The starting design is an antibody Fv directed at a heavy metal-binding protein from Pseudomonadota. Nothing here rests on binding measurements; every structure and every effect is predicted.

Target sequence: MTHAELSIQGMTCQHCVAAVEKALRKIPEVQSVIVQLDTQSATVEGTSLNPETLIQAIEEEGYTAQAR

Starting design: VH: EVQLVESGGGLVQPGGSLRLSCAASGFPFDAGQMHWVRQAPGKGLEWVARIRPPTGKTRYADSVKGRFTISADTSKNTAYLQMNSLRAEDTAVYYCSRDDYDYDHAFGVWGQGTLVTVSS VL: DIQMTQSPSSLSASVGDRVTITCRASQDILDDLAWYQQKPGKAPKLLIYSADILQSGVPSRFSGSRSGTDFTLTISSLQPEDFATYYCQQGFMGRYTFGQGTKVEIK

A model of the two together, with the target as the first chain:
């Protein structure tokens, strides 16, 4: 998987967006991340992405996420 | 101007309960995670629990899981620690702290601490 | 859980000495390590985050470094106000543990 789209719940401000972006960018397989507050979503590009790994990174920041 | 103020500490018997409060001011309450960190007399720091206030998602240290509950009231900018089934080893100063994305999960803001003594 | 092994547990030093404190993580934590100073009766104070970034207002004699899972706090020239207990803390992927602390005492 080289592309993932995630729904996220609990982001209320740009600080939340920054926290989620930073968490996802630390994953070695991730090459780019766009997190959007208004749509409560993330778009992730990379190599050999594992959706469960992406979701867990977001949840360890205290949000919830699902693959779309 | 950023402040965390703990309250609710005191003397309690083993098996008892106590509720700590942490009033936050000077920052967006929803922007970071709220934590409790404790320090037994003469000992090191021990992380206890955290909450992300908007989602209510929590995590606990194994030593308190099932006995302590962290919660938050975003309308009051306040986090809480409900401590049940208290044991002598829970005796400590309890600090409230906050992490945010600027510090990579480091605790940039701490309260003054509130003492909990569990003794017969 | 990620264990943080901090050493030494205490040391004695003189004003002007170079002091080095280490923490080793039990697994890779990237740069997600912070250093704190604590004086008796006070809350901890953040010194360094992300392994080597100095917190605002902290003197430049404090520095941090990383080599793999080994992290070092250095005080280049110890001052009288630096006698305190120092802790490392990891926060990798939202998990939190502290080292056991290093007490720095006047010789």
């Amino acid at each position: 998987m080289t592309h993932a789209e995630l729904s996220i719940q609990g982001m209320t401000c740009q600080h939340c967006v920054a926290a989620v972006e930073k968490a996802l960018r630390k994953i070695p397989e991730v090459q780019s991340v766009i997190v959007q507050l208004d749509t409560q979503s993330a778009t992730v590009e990379g190599t050999s992405l594992n959706p469960e790994t992406l979701i867990q990174a977001i949840e360890e920041e205290g949000y919830t996420a699902q693959a779309r | 101007e950023v402040q965390l103020v703990e309250s609710g500490g005191g003397l309690v018997q083993p098996g008892g309960s106590l509720r700590l409060s942490c009033a936050a001011s000077g920052f967006p309450f929803d922007a970071g995670q709220m934590h409790w960190v404790r320090q037994a007399p003469g000992k090191g720091l021990e992380w206890v629990a955290r909450i992300r206030p908007p989602t209510g998602k929590t995590r606990y240290a194994d030593s308190v899981k099932g006995r302590f509950t962290i919660s938050a009231d975003t309308s009051k900018n306040t986090a809480y620690l409900q401590m049940n089934s208290l044991r002598a080893e829970d005796t400590a100063v309890y600090y409230c702290s906050r992490d945010d994305y600027d510090y990579d999960h480091a605790f940039g803001v701490w309260g003054q601490g509130t003492l909990v003594t569990v003794s017969s | 859980d990620i264990q943080m092994t901090q050493s030494p547990s205490s040391l004695s030093a003189s004003v002007g000495d170079r002091v080095t404190i280490t923490c080793r993580a039990s697994q890779d934590i990237l740069d997600d390590l912070a250093w704190y100073q604590q004086k008796p009766g006070k809350a901890p104070k953040l010194l360094i985050y992300s392994a080597d970034i100095l917190q605002s207002g902290v003197p430049s004699r404090f520095s941090g470094s990383r080599s793999g899972t080994d992290f070092t706090l250095t005080i280049s020239s110890l001052q009288p106000e630096d006698f305190a207990t120092y802790y490392c803390q990891q926060g990798f992927m939202g998990r939190y543990t502290f080292g056991q602390g290093t007490k720095v005492e006047i010789k």

Binder residues carry H: or L: for the heavy or light chain, each numbered sequentially; unprefixed residues belong to the target. The Fv straddles an acidic and a basic patch. H:R50, H:R52 and H:R59 in CDR-H2 engage the helical residues E60 and E61, while H:D104 and L:D32 pair with the helical lysines K22 and K26. H:Y101 lies against H15, A18 and A19, and H:T55 and H:K57 cover the loop at G62. Each mutant is built from and compared with the reference, the best design so far, which stays in place unless replaced.

Our model suggests that H:R52->L, H:Y101->S and L:G94->Y together hinder recognition of the target. The mutant cannot be placed reliably, so any explanation is inference. Leucine cannot make the arginine's salt bridge to E61, serine covers less helix than tyrosine, and a bulky ring replaces a CDR-L3 glycine that grazed E60.

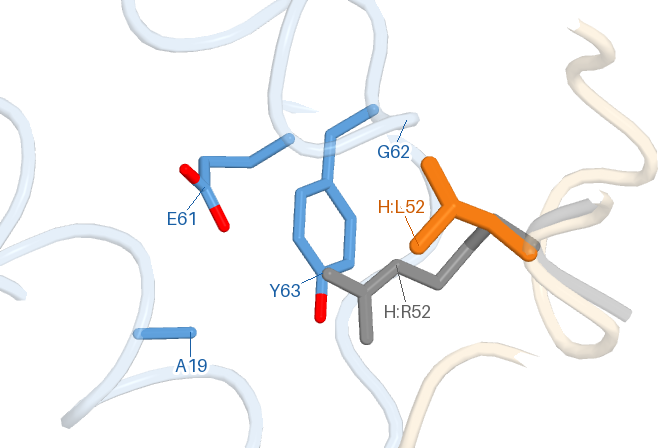
H:R52->L laid onto the reference pose near A19, E61, G62 and Y63, with the old side chain gray, the new one orange and target residues blue. In every panel, a dashed line is a polar contact in that particular model; only those that persist from model to model count as bonds in the text.

Looking at H:R50->Y, H:R52->L and H:P54->G, the predicted binding verdict is unfavorable. No dependable pose emerges. The arginines hydrogen-bonded to the backbone at E60 and E61, so removing both plausibly weakens the hold on the acidic patch. Glycine may also loosen CDR-H2 near G10 and T12.

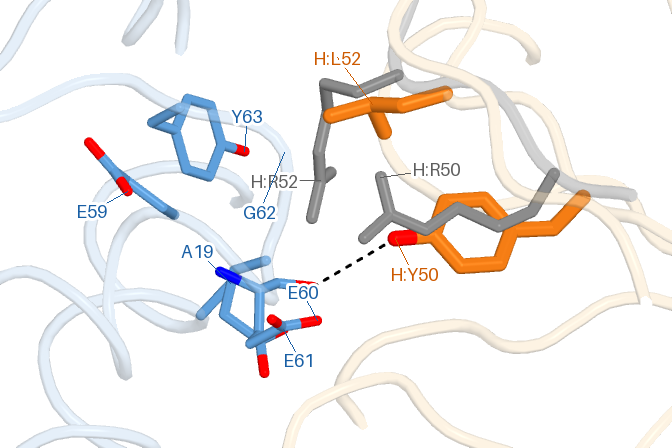
H:R52->L and H:R50->Y with A19 and E59 through Y63.

The mutant with H:R52->W, H:Y101->N and L:M93->K is a weaker predicted hit than the reference, and its placement is uncertain. Tryptophan offers no charge to E61, and asparagine has little surface for A18 and A19. Lysine, replacing a methionine that rested on A57, might suit the nearby acids, but its effect cannot be separated.

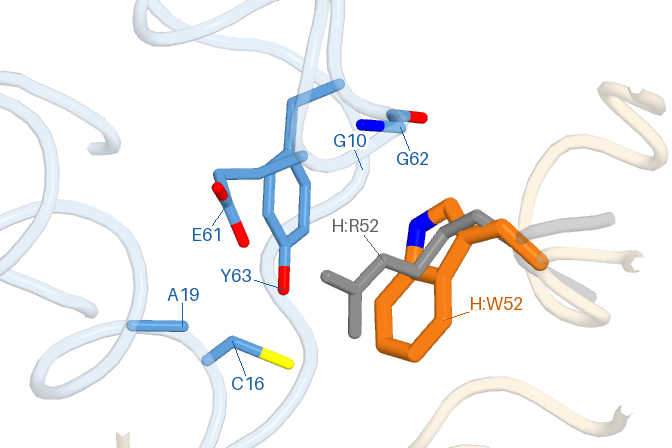
H:R52->W with G10, C16, A19, E61, G62 and Y63.

Our model estimates that H:D104->N, L:L30->W and L:D32->M diminish binding. No clear arrangement is found. The likely cost is the loss of both carboxylates facing the lysines: H:D104 in CDR-H3 bridged K22 and K26, and L:D32 in CDR-L1 bridged K26. The leucine that lay against K26 also becomes much bulkier.

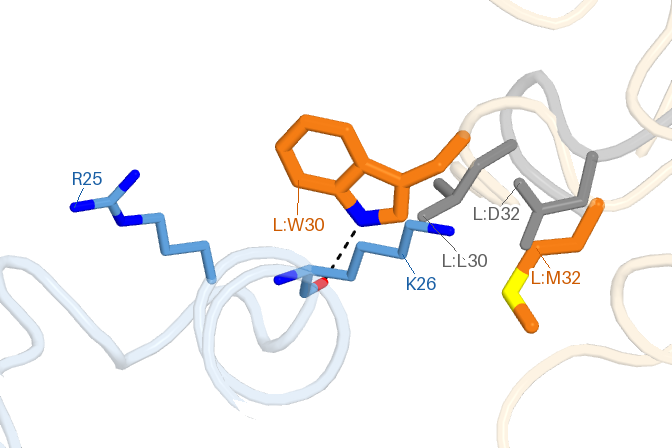
L:L30->W and L:D32->M beside R25 and K26.

H:R52->G, H:K57->T and H:Y101->F are evaluated together, and the predicted call is unfavorable. The binding mode is unresolved. Phenylalanine keeps the aromatic ring, so suspicion falls more on CDR-H2, where glycine removes the side chain serving E61 and Y63, and threonine shortens one that lay along G62, Y63 and T64.

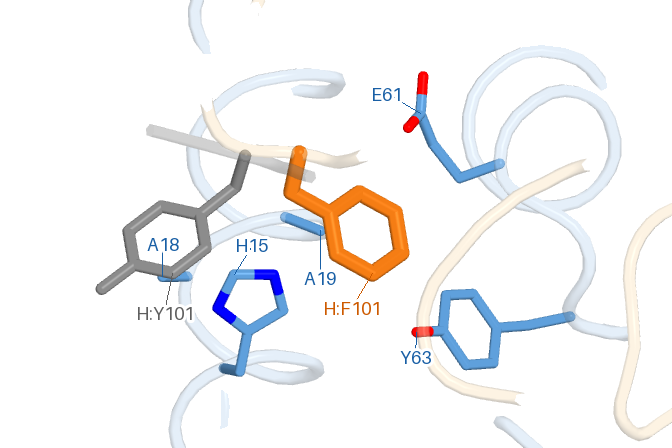
H:Y101->F with H15, A18, A19, E61 and Y63.

Our model suggests that H:R52->L, H:Y101->Q and L:M93->R leave recognition about the same. Leucine still rests on G62 and Y63 but gives up the polar bonds, and glutamine only brushes H15. Meanwhile L:R93 hydrogen-bonds to Q56 and forms a salt bridge with E60, as H:R59 loses its own. H:Q33 gains a bond to the E61 backbone, and H:Y103 meets A19. These gains seem to offset the losses, so H:R52 is replaceable in at least one setting. The reference is kept.

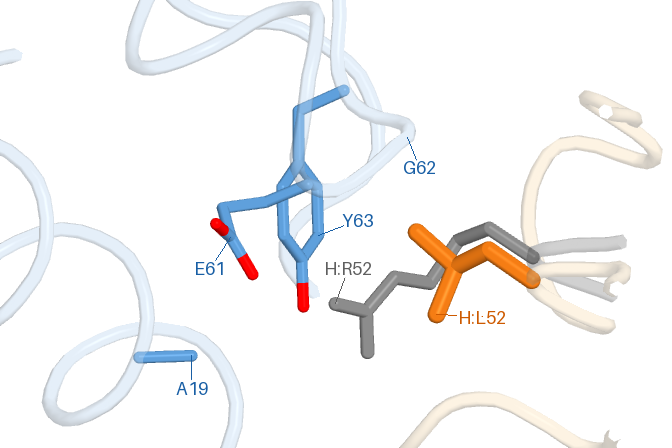
H:R52->L with A19, E61, G62 and Y63.

Looking at H:D30->S, H:Q33->V and L:G94->R, the computed verdict is unfavorable. The original residues made only glancing contacts, the first with T12 and C16, the others with E61 and E60. With no trustworthy pose, the contacts do not explain the result, though arginine may be too large for the glycine's place.

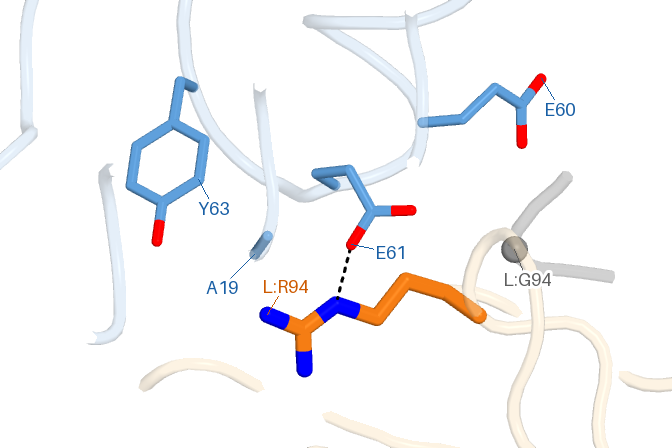
L:G94->R with A19, E60, E61 and Y63.

With H:R52->V, H:R59->Q and H:Y101->W, the binder is a weaker predicted hit, and its orientation is doubtful. The salt bridges to E60 and E61 both go, with no new positive charge to replace them. Tryptophan may also fit the surface at A18 and A19 less well.

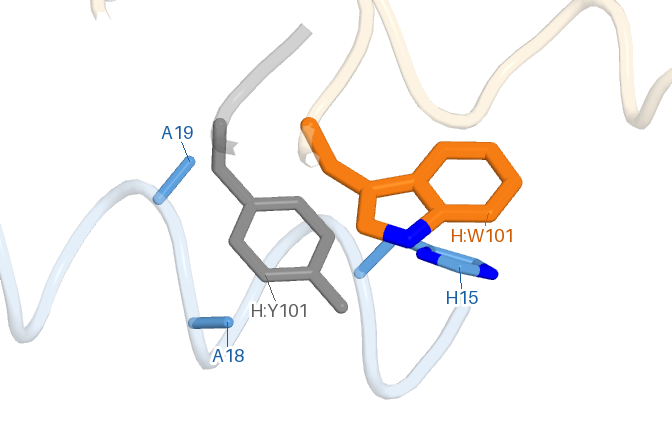
H:Y101->W laid onto the reference pose beside H15, A18 and A19.

Our model estimates that H:K57->L, H:R59->Y and L:D32->P reduce binding. The complex is poorly defined. Charge pairing with both E60 and K26 is removed, along with the lysine beside G62, and proline may distort CDR-L1. Any of these could contribute.

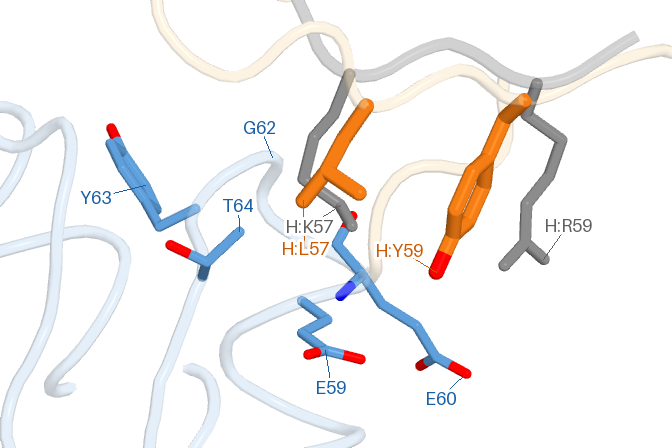
H:K57->L and H:R59->Y with E59, E60, G62, Y63 and T64.

For H:P28->D, H:R52->L and H:Y101->N, the predicted call is unfavorable, with no convincing placement. The CDR-H1 proline had no lasting contact with the target. The other changes give up the E61 salt bridge and the ring against the helix, this time without an arginine at L:93 that might compensate.

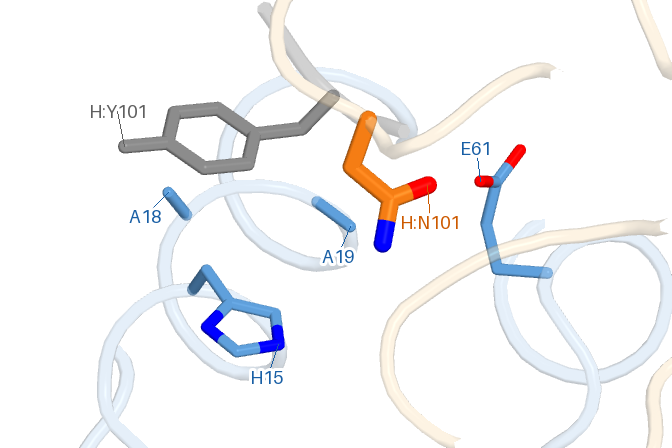
H:Y101->N with H15, A18, A19 and E61.

Our model suggests that L:M93->R, L:G94->S and L:Y96->F greatly enhance recognition, and this mutant becomes the reference. Arginine trades methionine's contact with A57 for packing and a salt bridge at E60, again as H:R59 loses its bridge. Serine adds a hydrogen bond to the E60 backbone, while position L:96 stays clear of the target. At E61, H:R52 gains packing and H:H105 loses it. A closer grip of CDR-L3 on E60, with CDR-H2 unchanged, is the likely benefit, though no single change is isolated.

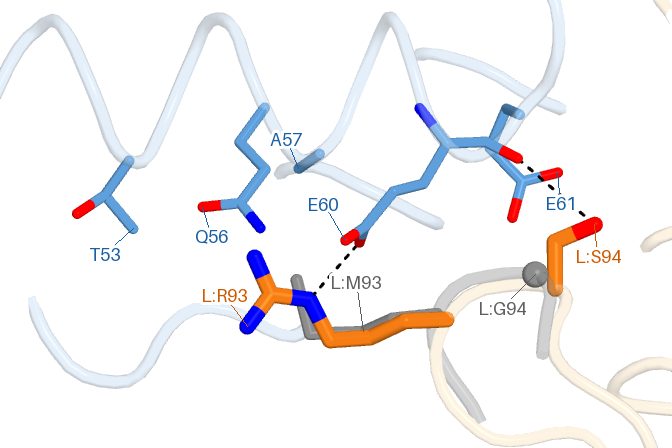
L:M93->R and L:G94->S with T53, Q56, A57, E60 and E61.

Looking at H:A31->F, H:R52->W and L:R93->Q, the predicted verdict is strongly unfavorable. The mutant finds no secure position. It lacks the arginines that paired with E60 and E61, and a large ring may crowd H15 where alanine sat comfortably.

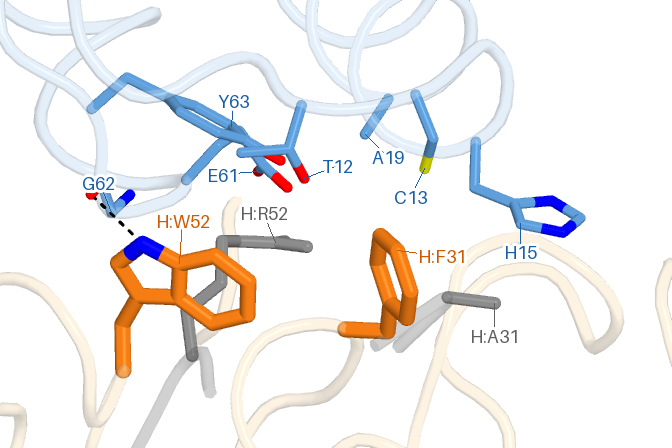
H:R52->W and H:A31->F with T12, C13, H15, A19, E61, G62 and Y63.

The mutant carrying H:D30->R, H:A31->R and L:L30->S is a weaker predicted hit than the reference. H:R31 keeps the contact with H15 and adds a hydrogen bond, H:R30 merely skims T12, and L:R93 gains contact with A57. Serine, however, scarcely reaches K26, where leucine packed. That lost cover, or the added positive charge in CDR-H1, may outweigh the gains.

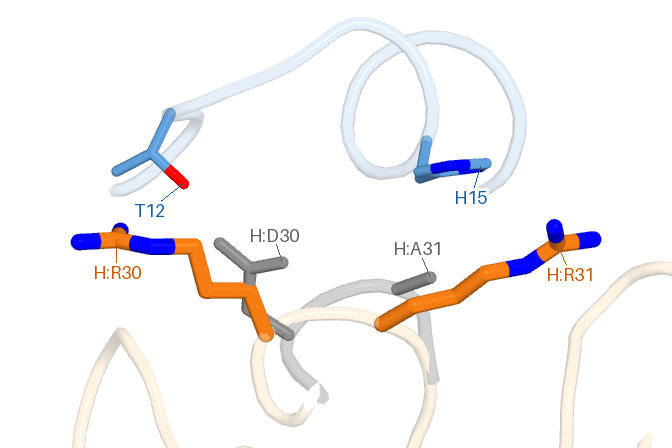
H:A31->R and H:D30->R beside T12 and H15.

Our model estimates that H:K57->A, H:Y101->H and L:F92->L diminish binding. Alanine still touches G62. Histidine retains the contacts with A18 and A19 and the backbone hydrogen bond to K22, exchanging packing on K22 for packing on H15. Neither residue at L:92 steadily meets the target. These small shifts do not account for the decline.

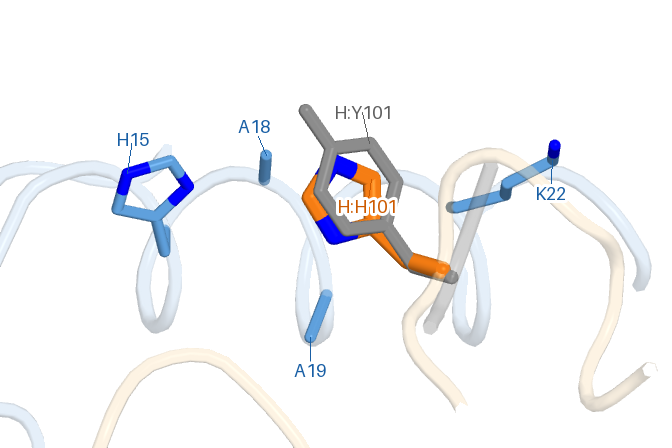
H:Y101->H with H15, A18, A19 and K22.

H:P54->V, H:K57->A and H:Y101->H are evaluated together, and the predicted call is favorable, making this the new reference. Valine rests on T12 as proline did, and alanine stays on G62. Histidine now spans H15, A18, A19 and K22, although H:R52 loses some packing on E61. This mutant differs from the previous one only in having valine at H:54 and retaining L:F92, so the difference arises at one or both sites. Replacing proline may let CDR-H2 settle better, but the contacts leave this open.

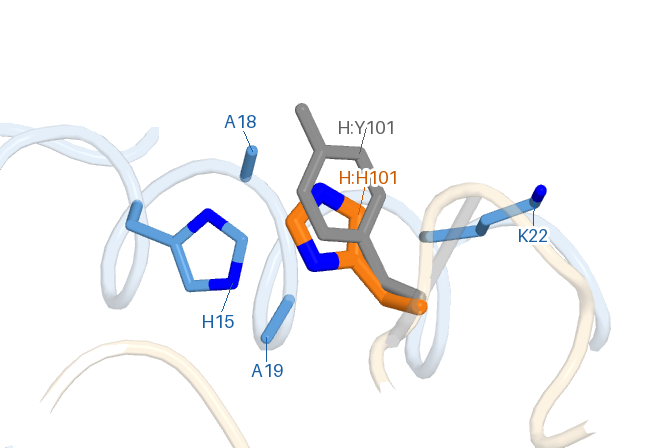
H:Y101->H beside H15, A18, A19 and K22.

Our model suggests that H:D104->L, L:L30->V and L:D32->N severely hinder recognition. The pose becomes unreliable, as it did when these positions were changed before. The replacements differ, but both mutants leave K22 and K26 without their acidic partners, which points to charge as the cause. Asparagine resembles aspartate in shape but cannot form a salt bridge.

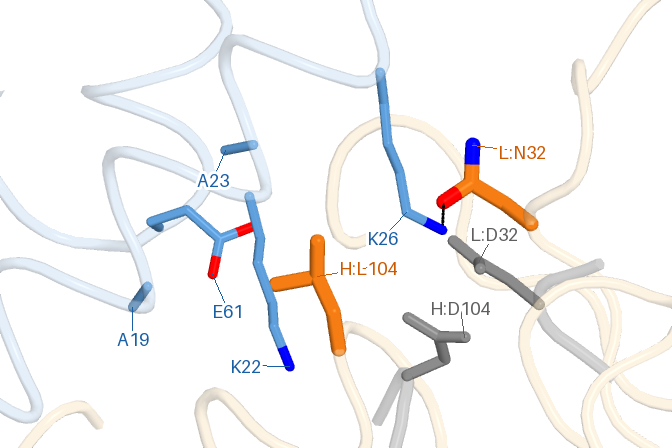
H:D104->L and L:D32->N with A19, K22, A23, K26 and E61.

Looking at H:G32->S, H:Q33->M and L:F92->L, the predicted verdict is favorable, and the mutant replaces the reference. Methionine packs against E61, which glutamine only grazed, probably because its flexible nonpolar chain suits the glutamate's aliphatic part. Serine makes no lasting contact, and leucine lightly touches K26. H:D100 gains a hydrogen bond to H15, and the L:S94 backbone gains one to E60. L:R93 loses its packing and salt bridge there, so that pairing appears dispensable in this setting. L:F92->L is also evidently tolerable here.

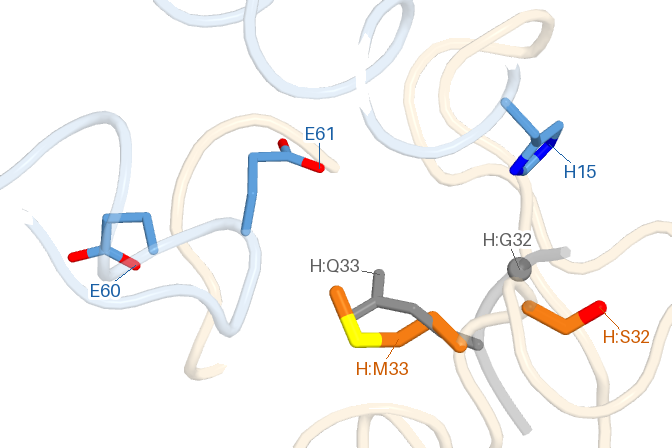
H:Q33->M and H:G32->S with H15, E60 and E61.

The binder with H:A31->D, H:G56->S and H:F107->L is predicted to be a hit comparable to the reference, which is retained. Aspartate exchanges alanine's packing and backbone hydrogen bond at H15 for a hydrogen bond to T12, and H:R59 regains its salt bridge with E60. The other two positions stay away from the target. Gains and losses appear to balance.

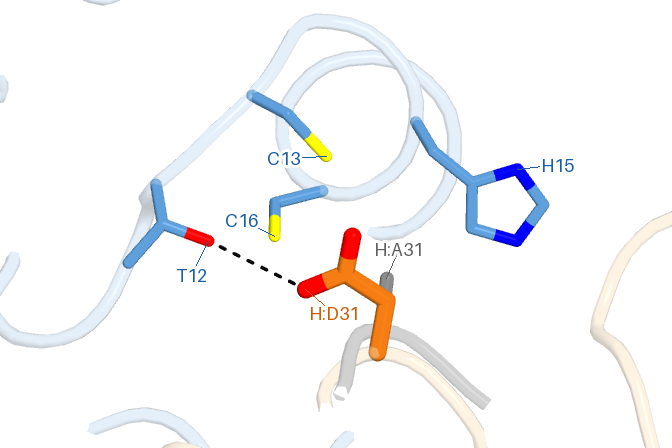
H:A31->D with T12, C13, H15 and C16.

The best design overall carries H:G32->S, H:Q33->M, H:P54->V, H:K57->A and H:Y101->H, together with L:F92->L, L:M93->R, L:G94->S and L:Y96->F. It is predicted to bind far better than the starting design, and its interface is modelled with confidence.

Final design: VH: EVQLVESGGGLVQPGGSLRLSCAASGFPFDASMMHWVRQAPGKGLEWVARIRPVTGATRYADSVKGRFTISADTSKNTAYLQMNSLRAEDTAVYYCSRDDHDYDHAFGVWGQGTLVTVSS VL: DIQMTQSPSSLSASVGDRVTITCRASQDILDDLAWYQQKPGKAPKLLIYSADILQSGVPSRFSGSRSGTDFTLTISSLQPEDFATYYCQQGLRSRFTFGQGTKVEIK

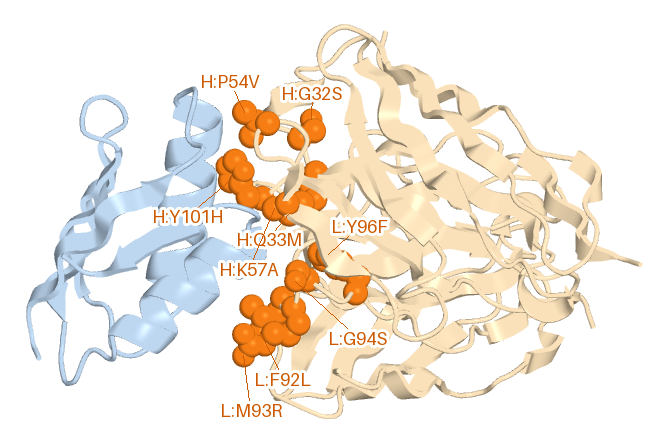
The whole final complex, with the target pale blue, the binder pale orange and side chains that differ from the start as orange spheres.

The predictions favor a binder that complements both charged patches of this target. K22 and K26 call for carboxylates at H:104 and L:32, with leucine at L:30 alongside K26. E60 and E61 are best served by arginines at H:50 and H:52, hydrogen bonding from H:H105, methionine at H:33 and a small hydrogen-bonding serine at L:94. Arginine at L:93 accompanies the largest gain, although its salt bridge does not persist. The surface at H15, A18 and A19 suits a ring such as histidine at H:101, with H:A31 and H:D100 meeting H15. The loops at G10, T12 and G62 accept compact side chains: H:V54, H:T55 and H:A57.

The predictions disfavor neutralizing both aspartates, or removing H:R52 without new contacts to the acidic patch. Bulky residues at H:31 or L:94 appear only in poorer mutants. Because the changes came in groups, these preferences are firmer for each patch than for any single residue.